The target was a WGR domain-containing protein from Eubacteriales.

Target sequence: MWIRSQDKKELVKVIRVYTSRIFGDKKGKYILWGQFSGTNLFGENKTTLGIYPTEERLMEELALIESALKENPEGFYEMR

Starting antibody Fv, with heavy (H:) and light (L:) chains each numbered sequentially: VH: EVQLVESGGGLVQPGGSLRLSCAASGFTFSKSWMNWVRQAPGKGLEWVGQILDEKLKYTTHYAESVKGRFTISRDDSKNSLYLQMNSLKTEDTAVYYCARGDAGIESYFDYWGQGTTVTVSS VL: DIVMTQTPLSLSVTPGQPASISCKSSQSVLFSNGNNYLNWVLQKPGQSPQRLIYEGSNRSSGVPDRFSGSGSGTDFTLKISRVEAEDVGVYYCMQYFDPPTFGQGTKLEIK

In silico complex, binder last:
């Protein structure tokens, strides 16, 4: 599946999507990462697909990606 | 090979200022999150603060003990991380380390520099 | 802040014997995706810290398999199956679920 990053700057063919939490001054934020195939000189083949203010919004976005994948595994998804 | 080299430590009086630098090589600095961690003489490790990458708008976070006095910045074109320390106190006396928190949780604090010593004394 | 409590604070071990270090957090460091936001760090004498274990149980590159991390949520353990002379130093657990905090450290010595 090809994914357009939330910032609109990247279109990547992902082999894995995963989540993480980052801490903040008052509240944490939540990140969806995209991993893509290939190797660069310095290691990681991943990028930030989207950043969300709540775990609820993160999980909603992950569910939308999952639905898009079920409908068309070779399709395109644009991060909200 | 990942390398982090801190510099700029020295002796400073209480109320003074000092600027630390961390030179990075061997990885894509501009895509990495960077941290400062300190260690007072004979004591354990204490996180000082963090600066994120451009995608996260270079957001900074600070320990309460330094908030308002310390400022973290970075220059991606020079692969350099900075710590501006103002209104220094004797309790800021420590070895200061920079540490990489790469983009992704599996890289948090995976590489550390050698440290630079800050002594705050009258 | 999440308080990290290590036990013991000092450990003296005969070479070839096992060692075990406990780390307890005042709050869970487990994220809903199943990842524990916990690292183990070693500071050898006269050296800067180095990461041994990430996400509670994963060995960093180049770390010998005699080191293992286990636990989840609030209770974590670092084990060394056979202590060697090069393992001497201070071991810290640290969390990054919230603003990072470290345990007090456990000094490992050879007797």
């Amino acid at each position: 599946m090809w994914i357009r990053s939330q910032d609109k700057k990247e279109l990547v063919k992902v082999i894995r999507v995963y989540t993480s939490r980052i801490f903040g001054d008052k509240k944490g934020k939540y990140i969806l990462w995209g991993q893509f195939s290939g190797t660069n000189l310095f290691g990681e083949n991943k990028t930030t697909l989207g950043i969300y203010p709540t775990e609820e919004r993160l999980m909603e976005e992950l569910a939308l990606i999952e639905s898009a994948l079920k409908e068309n595994p070779e399709g395109f998804y644009e991060m909200r | 090979e990942v390398q982090l080299v801190e510099s700029g430590g020295g002796l400073v009086q209480p109320g003074g200022s000092l600027r630390l630098s961390c030179a990075a090589s061997g990885f894509t600095f501009s895509k990495s999150w960077m941290n400062w961690v300190r260690q007072a003489p004979g004591k354990g490790l204490e996180w000082v603060g963090q600066i994120l990458d451009e995608k996260l708008k270079y957001t900074t976070h600070y320990a309460e003990s330094v908030k308002g006095r310390f400022t973290i910045s970075r220059d991606d074109s020079k692969n350099s991380l900075y710590l501006q320390m103002n209104s220094l106190k004797t309790e800021d006396t420590a070895v200061y380390y920079c540490a990489r928190g790469d983009a992704g949780i599996e890289s948090y604090f995976d590489y550390w520099g050698q440290g630079t010593t800050v002594t705050v004394s009258s | 802040d999440i308080v990290m409590t290590q036990t013991p604070l000092s450990l003296s071990v005969t070479p070839g014997q096992p060692a075990s270090i406990s780390c307890k957090s005042s709050q869970s460091v487990l994220f809903s995706n199943g990842n524990n936001y916990l690292n183990w760090v070693l500071q050898k004498p006269g050296q800067s810290p180095q990461r041994l274990i990430y996400e509670g149980s994963n060995r960093s590159s180049g770390v010998p398999d005699r080191f293992s991390g286990s636990g989840s949520g609030t209770d974590f353990t670092l084990k060394i199956s056979r202590v060697e002379a090069e393992d001497v130093g201070v071991y810290y657990c640290m969390q990054y679920f919230d603003p990072p905090t470290f345990g007090q450290g456990t000094k490992l010595e050879i007797k």

Every structure and every effect on binding described here was predicted by computation, and none was measured.

## Step 1: L:37

Following Y to W at position L:37, the complex with the target was predicted to be far less stable. In CDR-L1, the tyrosine had rested against target R21 and hydrogen-bonded to its backbone. Tryptophan spread over target S20, R21 and Y30 but lost that bond, while L:F31 lost contact with S20 and R21, and L:N33 lost its bond to the target T19 backbone. The larger ring probably crowded its neighbours. The starting design remained the current lead.

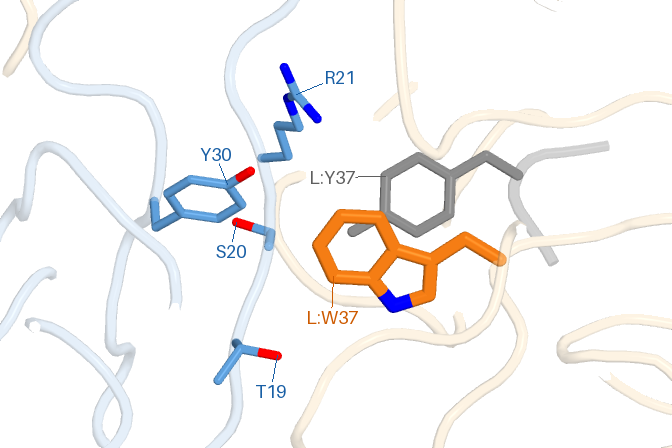
Y to W at position L:37 beside target T19, S20, R21 and Y30, with the old side chain gray, the new one orange and target residues blue. Throughout, dashed lines are the polar contacts of just the one model drawn; the text follows the consensus of the predictions, so the two can differ.

## Step 2: L:99

Introducing P to I at position L:99 gave essentially no shift in predicted binding. The CDR-L3 proline had lain against target F23, which isoleucine only grazed, and neighbouring L:D98 lost its salt bridge to target R21. Neither loss appeared costly, but the mutation was not kept.

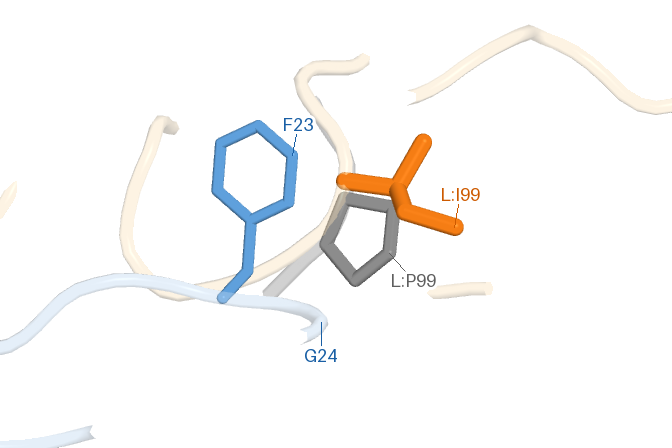
P to I at position L:99, with target F23 and G24.

## Step 3: L:99

After P to G at position L:99, the binder was expected to hold the target about as tightly as the current lead did. Lacking a side chain, glycine made little contact with target F23, and the L:D98 salt bridge disappeared again. The proline ring therefore seemed dispensable, although removing it offered no advantage.

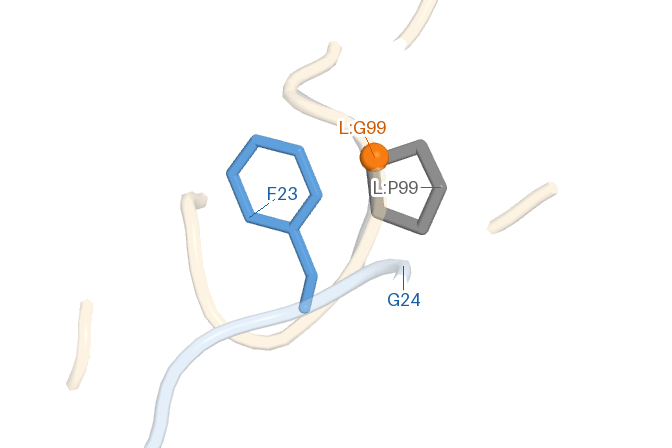
P to G at position L:99, with target F23 and G24.

## Step 4: L:99

What P to V at position L:99 produced was largely unaltered binding in the prediction. Valine preserved the hydrophobic contact with target F23, yet L:D98 still lost its bridge to target R21. All three replacements had shed that bridge without a clear penalty, suggesting that it contributed little. Proline stayed.

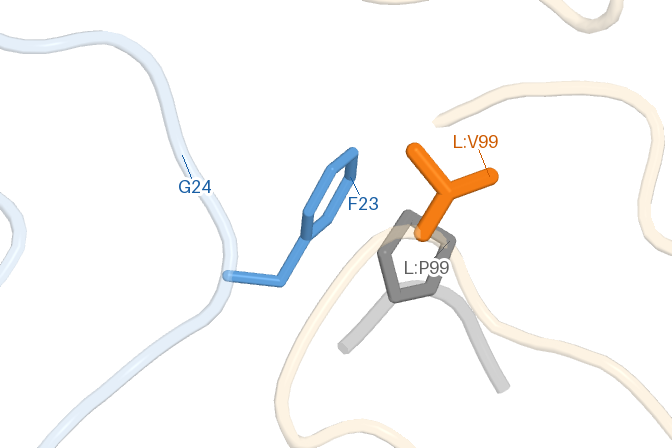
P to V at position L:99, with target F23 and G24.

## Step 5: H:28 and H:103

Bearing T to R at position H:28 and A to V at position H:103, the binder was predicted to bind with much the same strength. In CDR-H1, arginine lay against target F42, which threonine had only brushed. In CDR-H3, valine retained alanine's contact with target W33 but lost the backbone hydrogen bond to target K46. A gain and a loss may have cancelled, or both may have been minor. Neither mutation was kept.

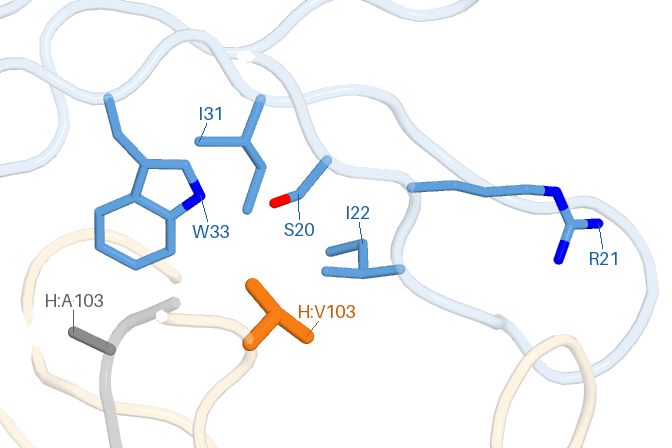
A to V at position H:103 near target S20, R21, I22, I31 and W33, with the old binder superimposed on the new pose.

## Step 6: H:104

G to R at position H:104, when placed in the current lead, left computed binding about where it was. The CDR-H3 glycine had scarcely reached target W33 and K46, whereas arginine contacted both and formed a salt bridge with target E44. The cost of ordering and desolvating a long, charged side chain may have offset those additions. Glycine was retained.

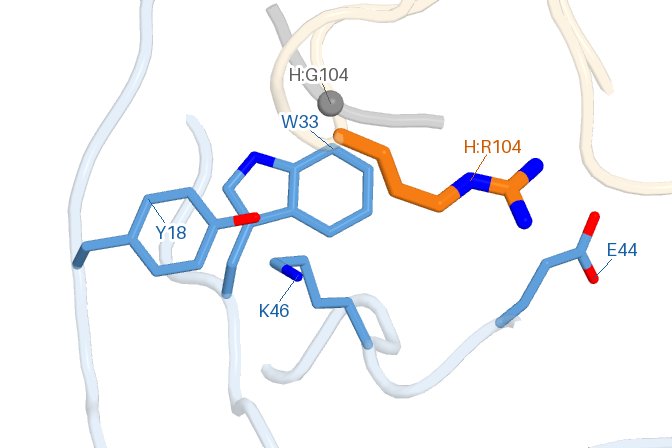
G to R at position H:104, with target Y18, W33, E44 and K46.

## Step 7: H:27 and L:96

Following F to V at position H:27 and Y to F at position L:96, the modelled complex was more stable. Both sites had only marginal target contact before and after, H:27 in CDR-H1 near F42 and L:96 in CDR-L3 near F23. The gains appeared elsewhere: H:K31 formed a salt bridge with target E10 and a hydrogen bond to target T47, and H:E54 paired with target K9. The loops may have settled differently, though neither mutation could be credited alone. Both were carried forward in the new current lead.

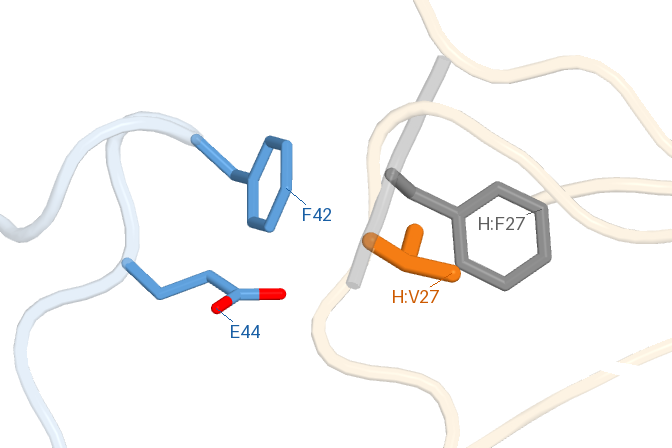
F to V at position H:27, with target F42 and E44.

## Step 8: H:50 and H:108

Introducing Q to N at position H:50 and Y to V at position H:108 brought a decline in predicted binding. The shorter asparagine in CDR-H2 largely withdrew from target F23, while the CDR-H3 valine and H:F109 came into contact with that ring. Framework residue H:W47 shifted from F23 to target G24, and the recently gained links to target T47 and K9 vanished. The rearranged pocket apparently suited F23 less well, but either mutation could have been responsible. Both were dropped.

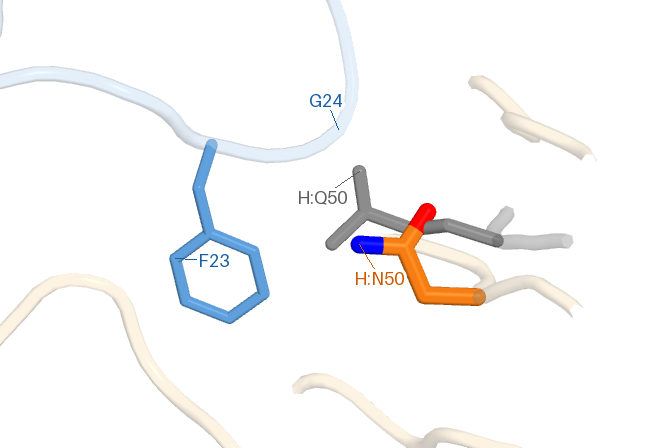
Q to N at position H:50, with target F23 and G24.

## Step 9: H:33

After W to Y at position H:33, the binder's predicted hold on the target was about as tight as the current lead's. The CDR-H1 tryptophan had covered target I22 and I31, whereas the smaller tyrosine covered only I22. New contacts from CDR-H3, including H:A103 against I22 and a hydrogen bond from H:E106 to target Y18, may have made up for losses here and nearby. Tryptophan stayed.

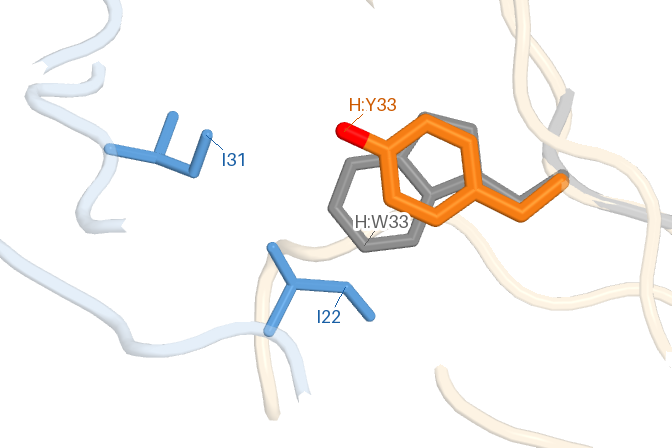
W to Y at position H:33, with target I22 and I31.

## Step 10: H:27

V to M at position H:27 produced essentially unaltered computed binding. Like valine, methionine only skimmed target F42 and E44. The hydrogen bond from H:K31 to target T47 was lost, which suggested that this bond alone did not account for the gain in step 7. Valine remained in the current lead.

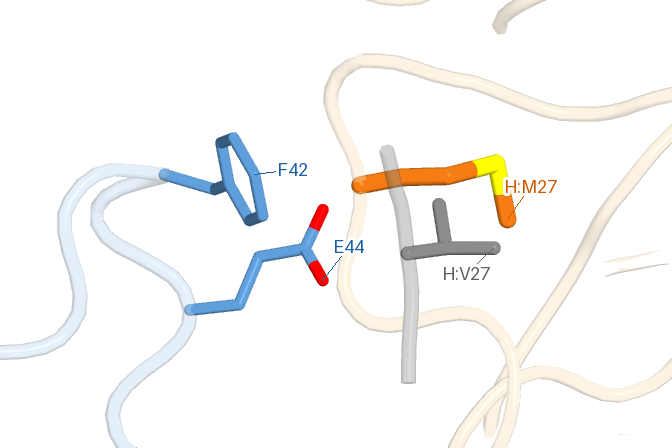
V to M at position H:27, with target F42 and E44.

## Step 11: H:104 and H:105

Bearing G to A at position H:104 and I to F at position H:105, the binder was predicted to bind less strongly. Alanine made fuller contact with target K46, but phenylalanine found no consistent partner where isoleucine had lightly touched target S20 and W33. Adjacent H:A103 lost its backbone hydrogen bonds to S20 and W33. The pair may have distorted CDR-H3, though their separate effects were unresolved, and neither was kept.

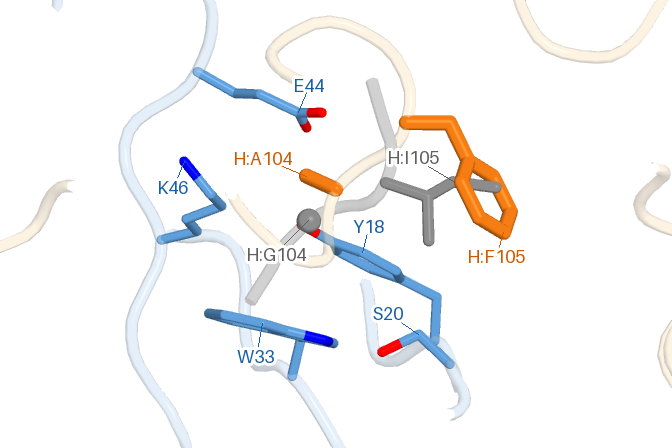
G to A at position H:104 and I to F at position H:105, with target Y18, S20, W33, E44 and K46.

## Step 12: H:55 and L:98

K to H at position H:55 and D to F at position L:98, when placed in the current lead, caused a large unfavorable shift in predicted binding. The CDR-H2 lysine had formed salt bridges with target D7 and E10 and a hydrogen bond to the target T48 backbone. Histidine, shorter and mostly neutral, exchanged these for contacts with target Q6 and I51. In CDR-L3, phenylalanine gave up the bridge to target R21. Since that bridge had seemed expendable in steps 2 to 4, losing the lysine was the likelier cause, although it was not tested alone. Both mutations were discarded.

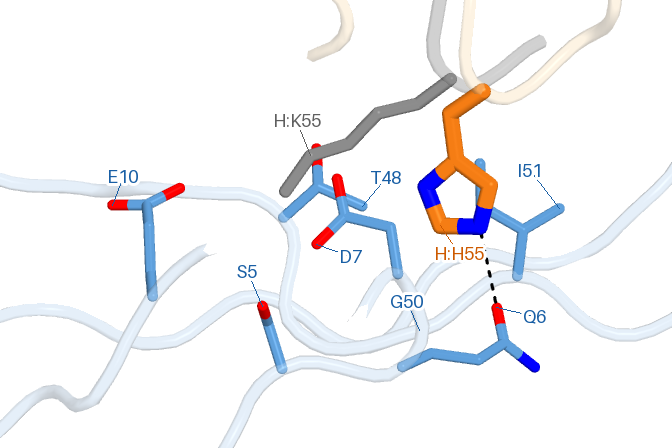
K to H at position H:55, with target Q6, D7, E10, T48 and I51 among the surrounding residues.

## Step 13: L:32

Following S to K at position L:32, the modelled complex was about equally stable. The CDR-L1 serine had hydrogen-bonded to target E55, and lysine lay along the same residue and formed a salt bridge. Exchanging one polar interaction for another apparently added little, and serine was retained.

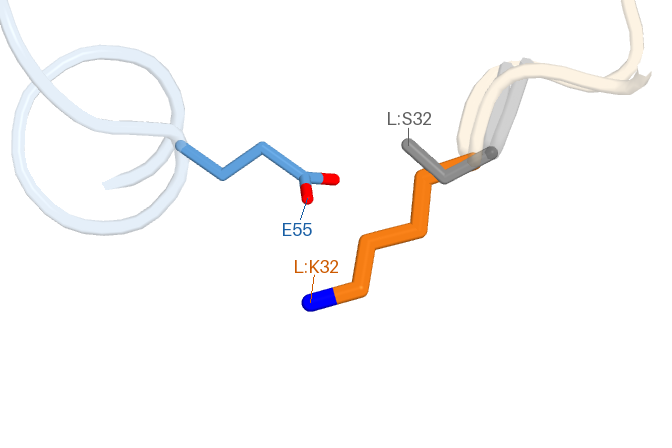
S to K at position L:32, with target E55.

## Step 14: L:31

Introducing F to D at position L:31 led to a decline in computed binding. This CDR-L1 ring had covered a patch formed by target T19, S20, R21 and Y30. Aspartate hardly reached R21, despite their opposite charges, and heavy-chain links to target K9, S20 and T47 were lost as others formed. The patch seemed to need broad packing more than a negative charge. The current lead was unchanged.

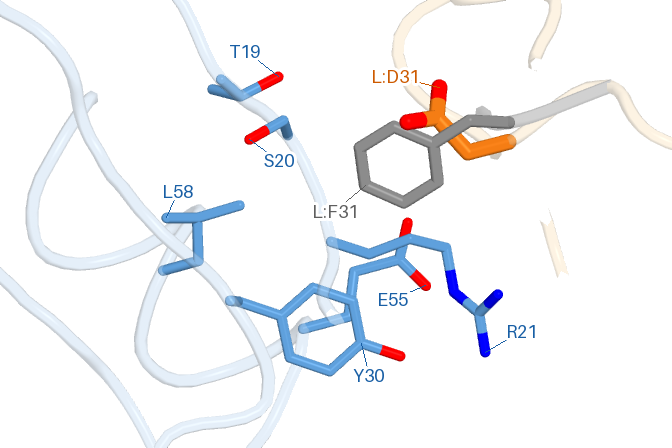
F to D at position L:31, with target T19, S20, R21, Y30, E55 and L58.

## Step 15: L:97

After F to W at position L:97, the binder was expected to grip the target about as tightly as the current lead did. Both aromatic residues in this CDR-L3 position lay against target R21 and hydrogen-bonded to it through their backbone. H:R100 gained a salt bridge to target E44, while H:A103 lost its backbone bonds to target S20 and W33, so that loss did not always carry a net penalty. Phenylalanine stayed.

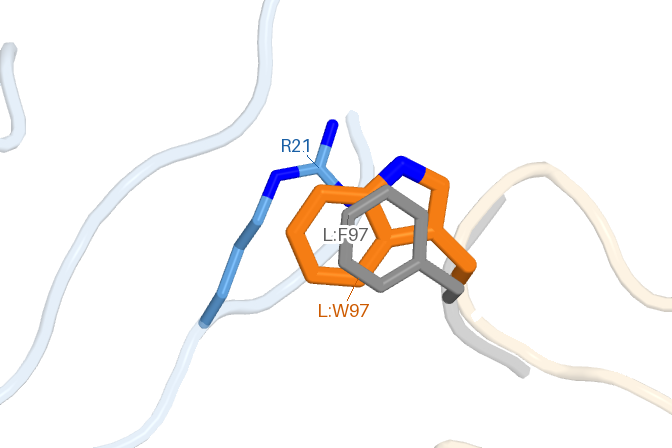
F to W at position L:97, with target R21.

## Step 16: L:31

What F to E at position L:31 produced was weaker predicted binding. Glutamate, longer than aspartate, did rest against target R21, but it lost the ring's contacts with target T19, S20 and Y30 and brought a negative charge close to target E55. Repulsion may have contributed, but lost packing was the explanation that fitted both acidic replacements. The mutation was dropped.

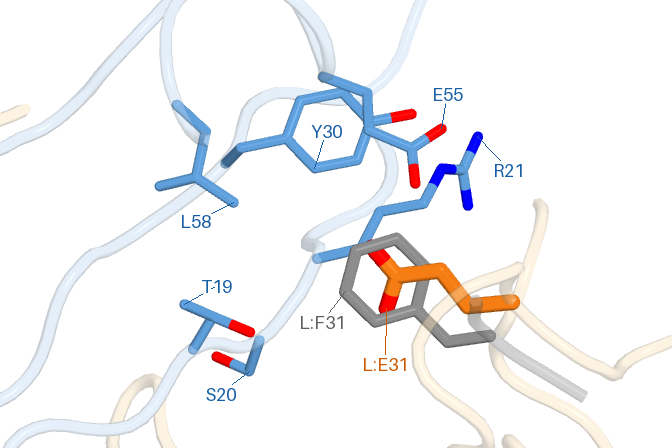
F to E at position L:31, with target T19, S20, R21, Y30, E55 and L58.

## Step 17: H:50

Bearing Q to V at position H:50, the binder was predicted to bind the target more strongly. Valine maintained the contact that glutamine had made with target F23, and framework residue H:H61 gained a hydrogen bond to target D25. A compact nonpolar side chain plausibly suited the aromatic ring better than an amide did. That reading also fitted the polar asparagine of step 8, although it had come with a second mutation. Valine was carried into the current lead.

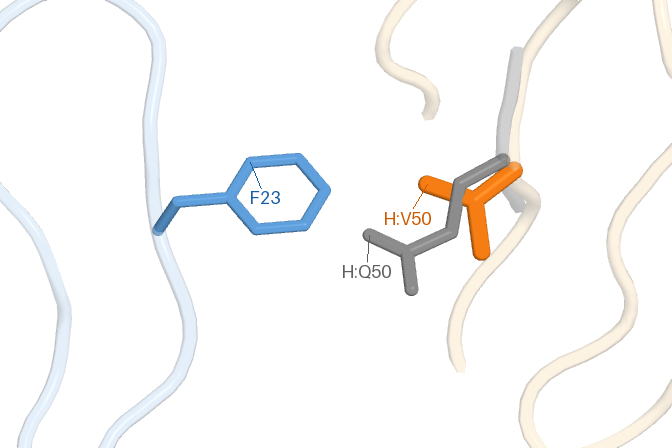
Q to V at position H:50, with target F23.

## Step 18: L:97

F to L at position L:97, when placed in the current lead, shifted computed binding unfavorably. Leucine kept the backbone hydrogen bond to target R21 but lost the side-chain packing, and H:L56 lost contact with target I22. Given that tryptophan had been tolerated, the arginine probably favored a flat aromatic face over a branched aliphatic group. The mutation was not kept.

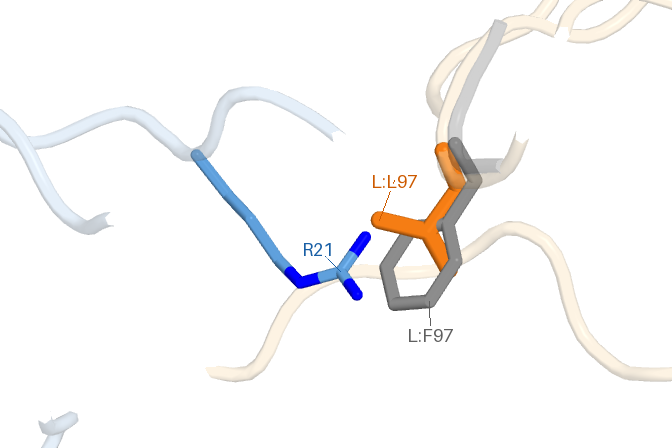
F to L at position L:97, with target R21.

## The final design

The best design was that of step 17, which combined F to V at position H:27, Q to V at position H:50 and Y to F at position L:96. It was predicted to bind far better than the starting design, and its interface was modelled with confidence.

Final sequence: VH: EVQLVESGGGLVQPGGSLRLSCAASGVTFSKSWMNWVRQAPGKGLEWVGVILDEKLKYTTHYAESVKGRFTISRDDSKNSLYLQMNSLKTEDTAVYYCARGDAGIESYFDYWGQGTTVTVSS VL: DIVMTQTPLSLSVTPGQPASISCKSSQSVLFSNGNNYLNWVLQKPGQSPQRLIYEGSNRSSGVPDRFSGSGSGTDFTLKISRVEAEDVGVYYCMQFFDPPTFGQGTKLEIK

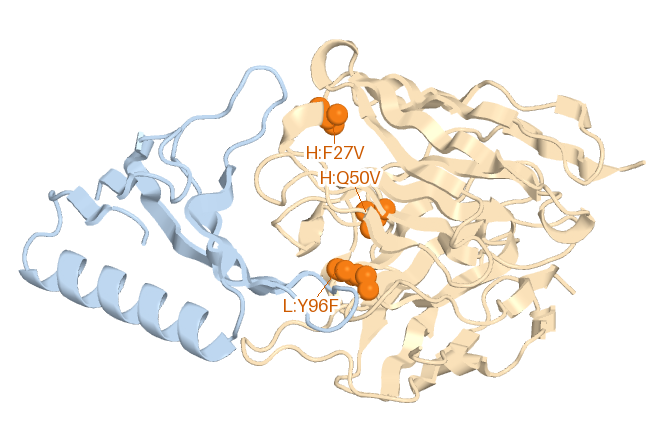
The whole final complex, with the target pale blue, the binder pale orange and the side chains that differ from the start as orange spheres.

## What the predictions favored

Around target T19 to R21, the predictions favored aromatic side chains of particular sizes: phenylalanine at L:31, phenylalanine or tryptophan at L:97, and a hydrogen-bonding tyrosine at L:37. Target F23 was best served by a largely nonpolar pocket of H:W47, H:V50, H:H61, L:P99 and L:P100, where valine at H:50 gave the only predicted gain traced to a single mutation. Nearby, H:W33, H:L52, H:L56 and H:A103 supplied hydrophobic cover for target I22, I31, W33 and I51.

The favored design also matched the charges of a target loop, with H:K55 facing D7 and E10, H:K31 facing E10, and H:E54 facing K9. Valine at H:27 and phenylalanine at L:96 were favored as a pair despite little direct contact. Extra salt bridges from H:104 or L:32 brought no clear predicted benefit, and L:99 tolerated varied replacements.

The predictions argued most strongly against tryptophan at L:37 and against histidine at H:55 combined with phenylalanine at L:98. They also disfavored acidic residues at L:31, leucine at L:97, asparagine at H:50 paired with valine at H:108, and alanine at H:104 paired with phenylalanine at H:105.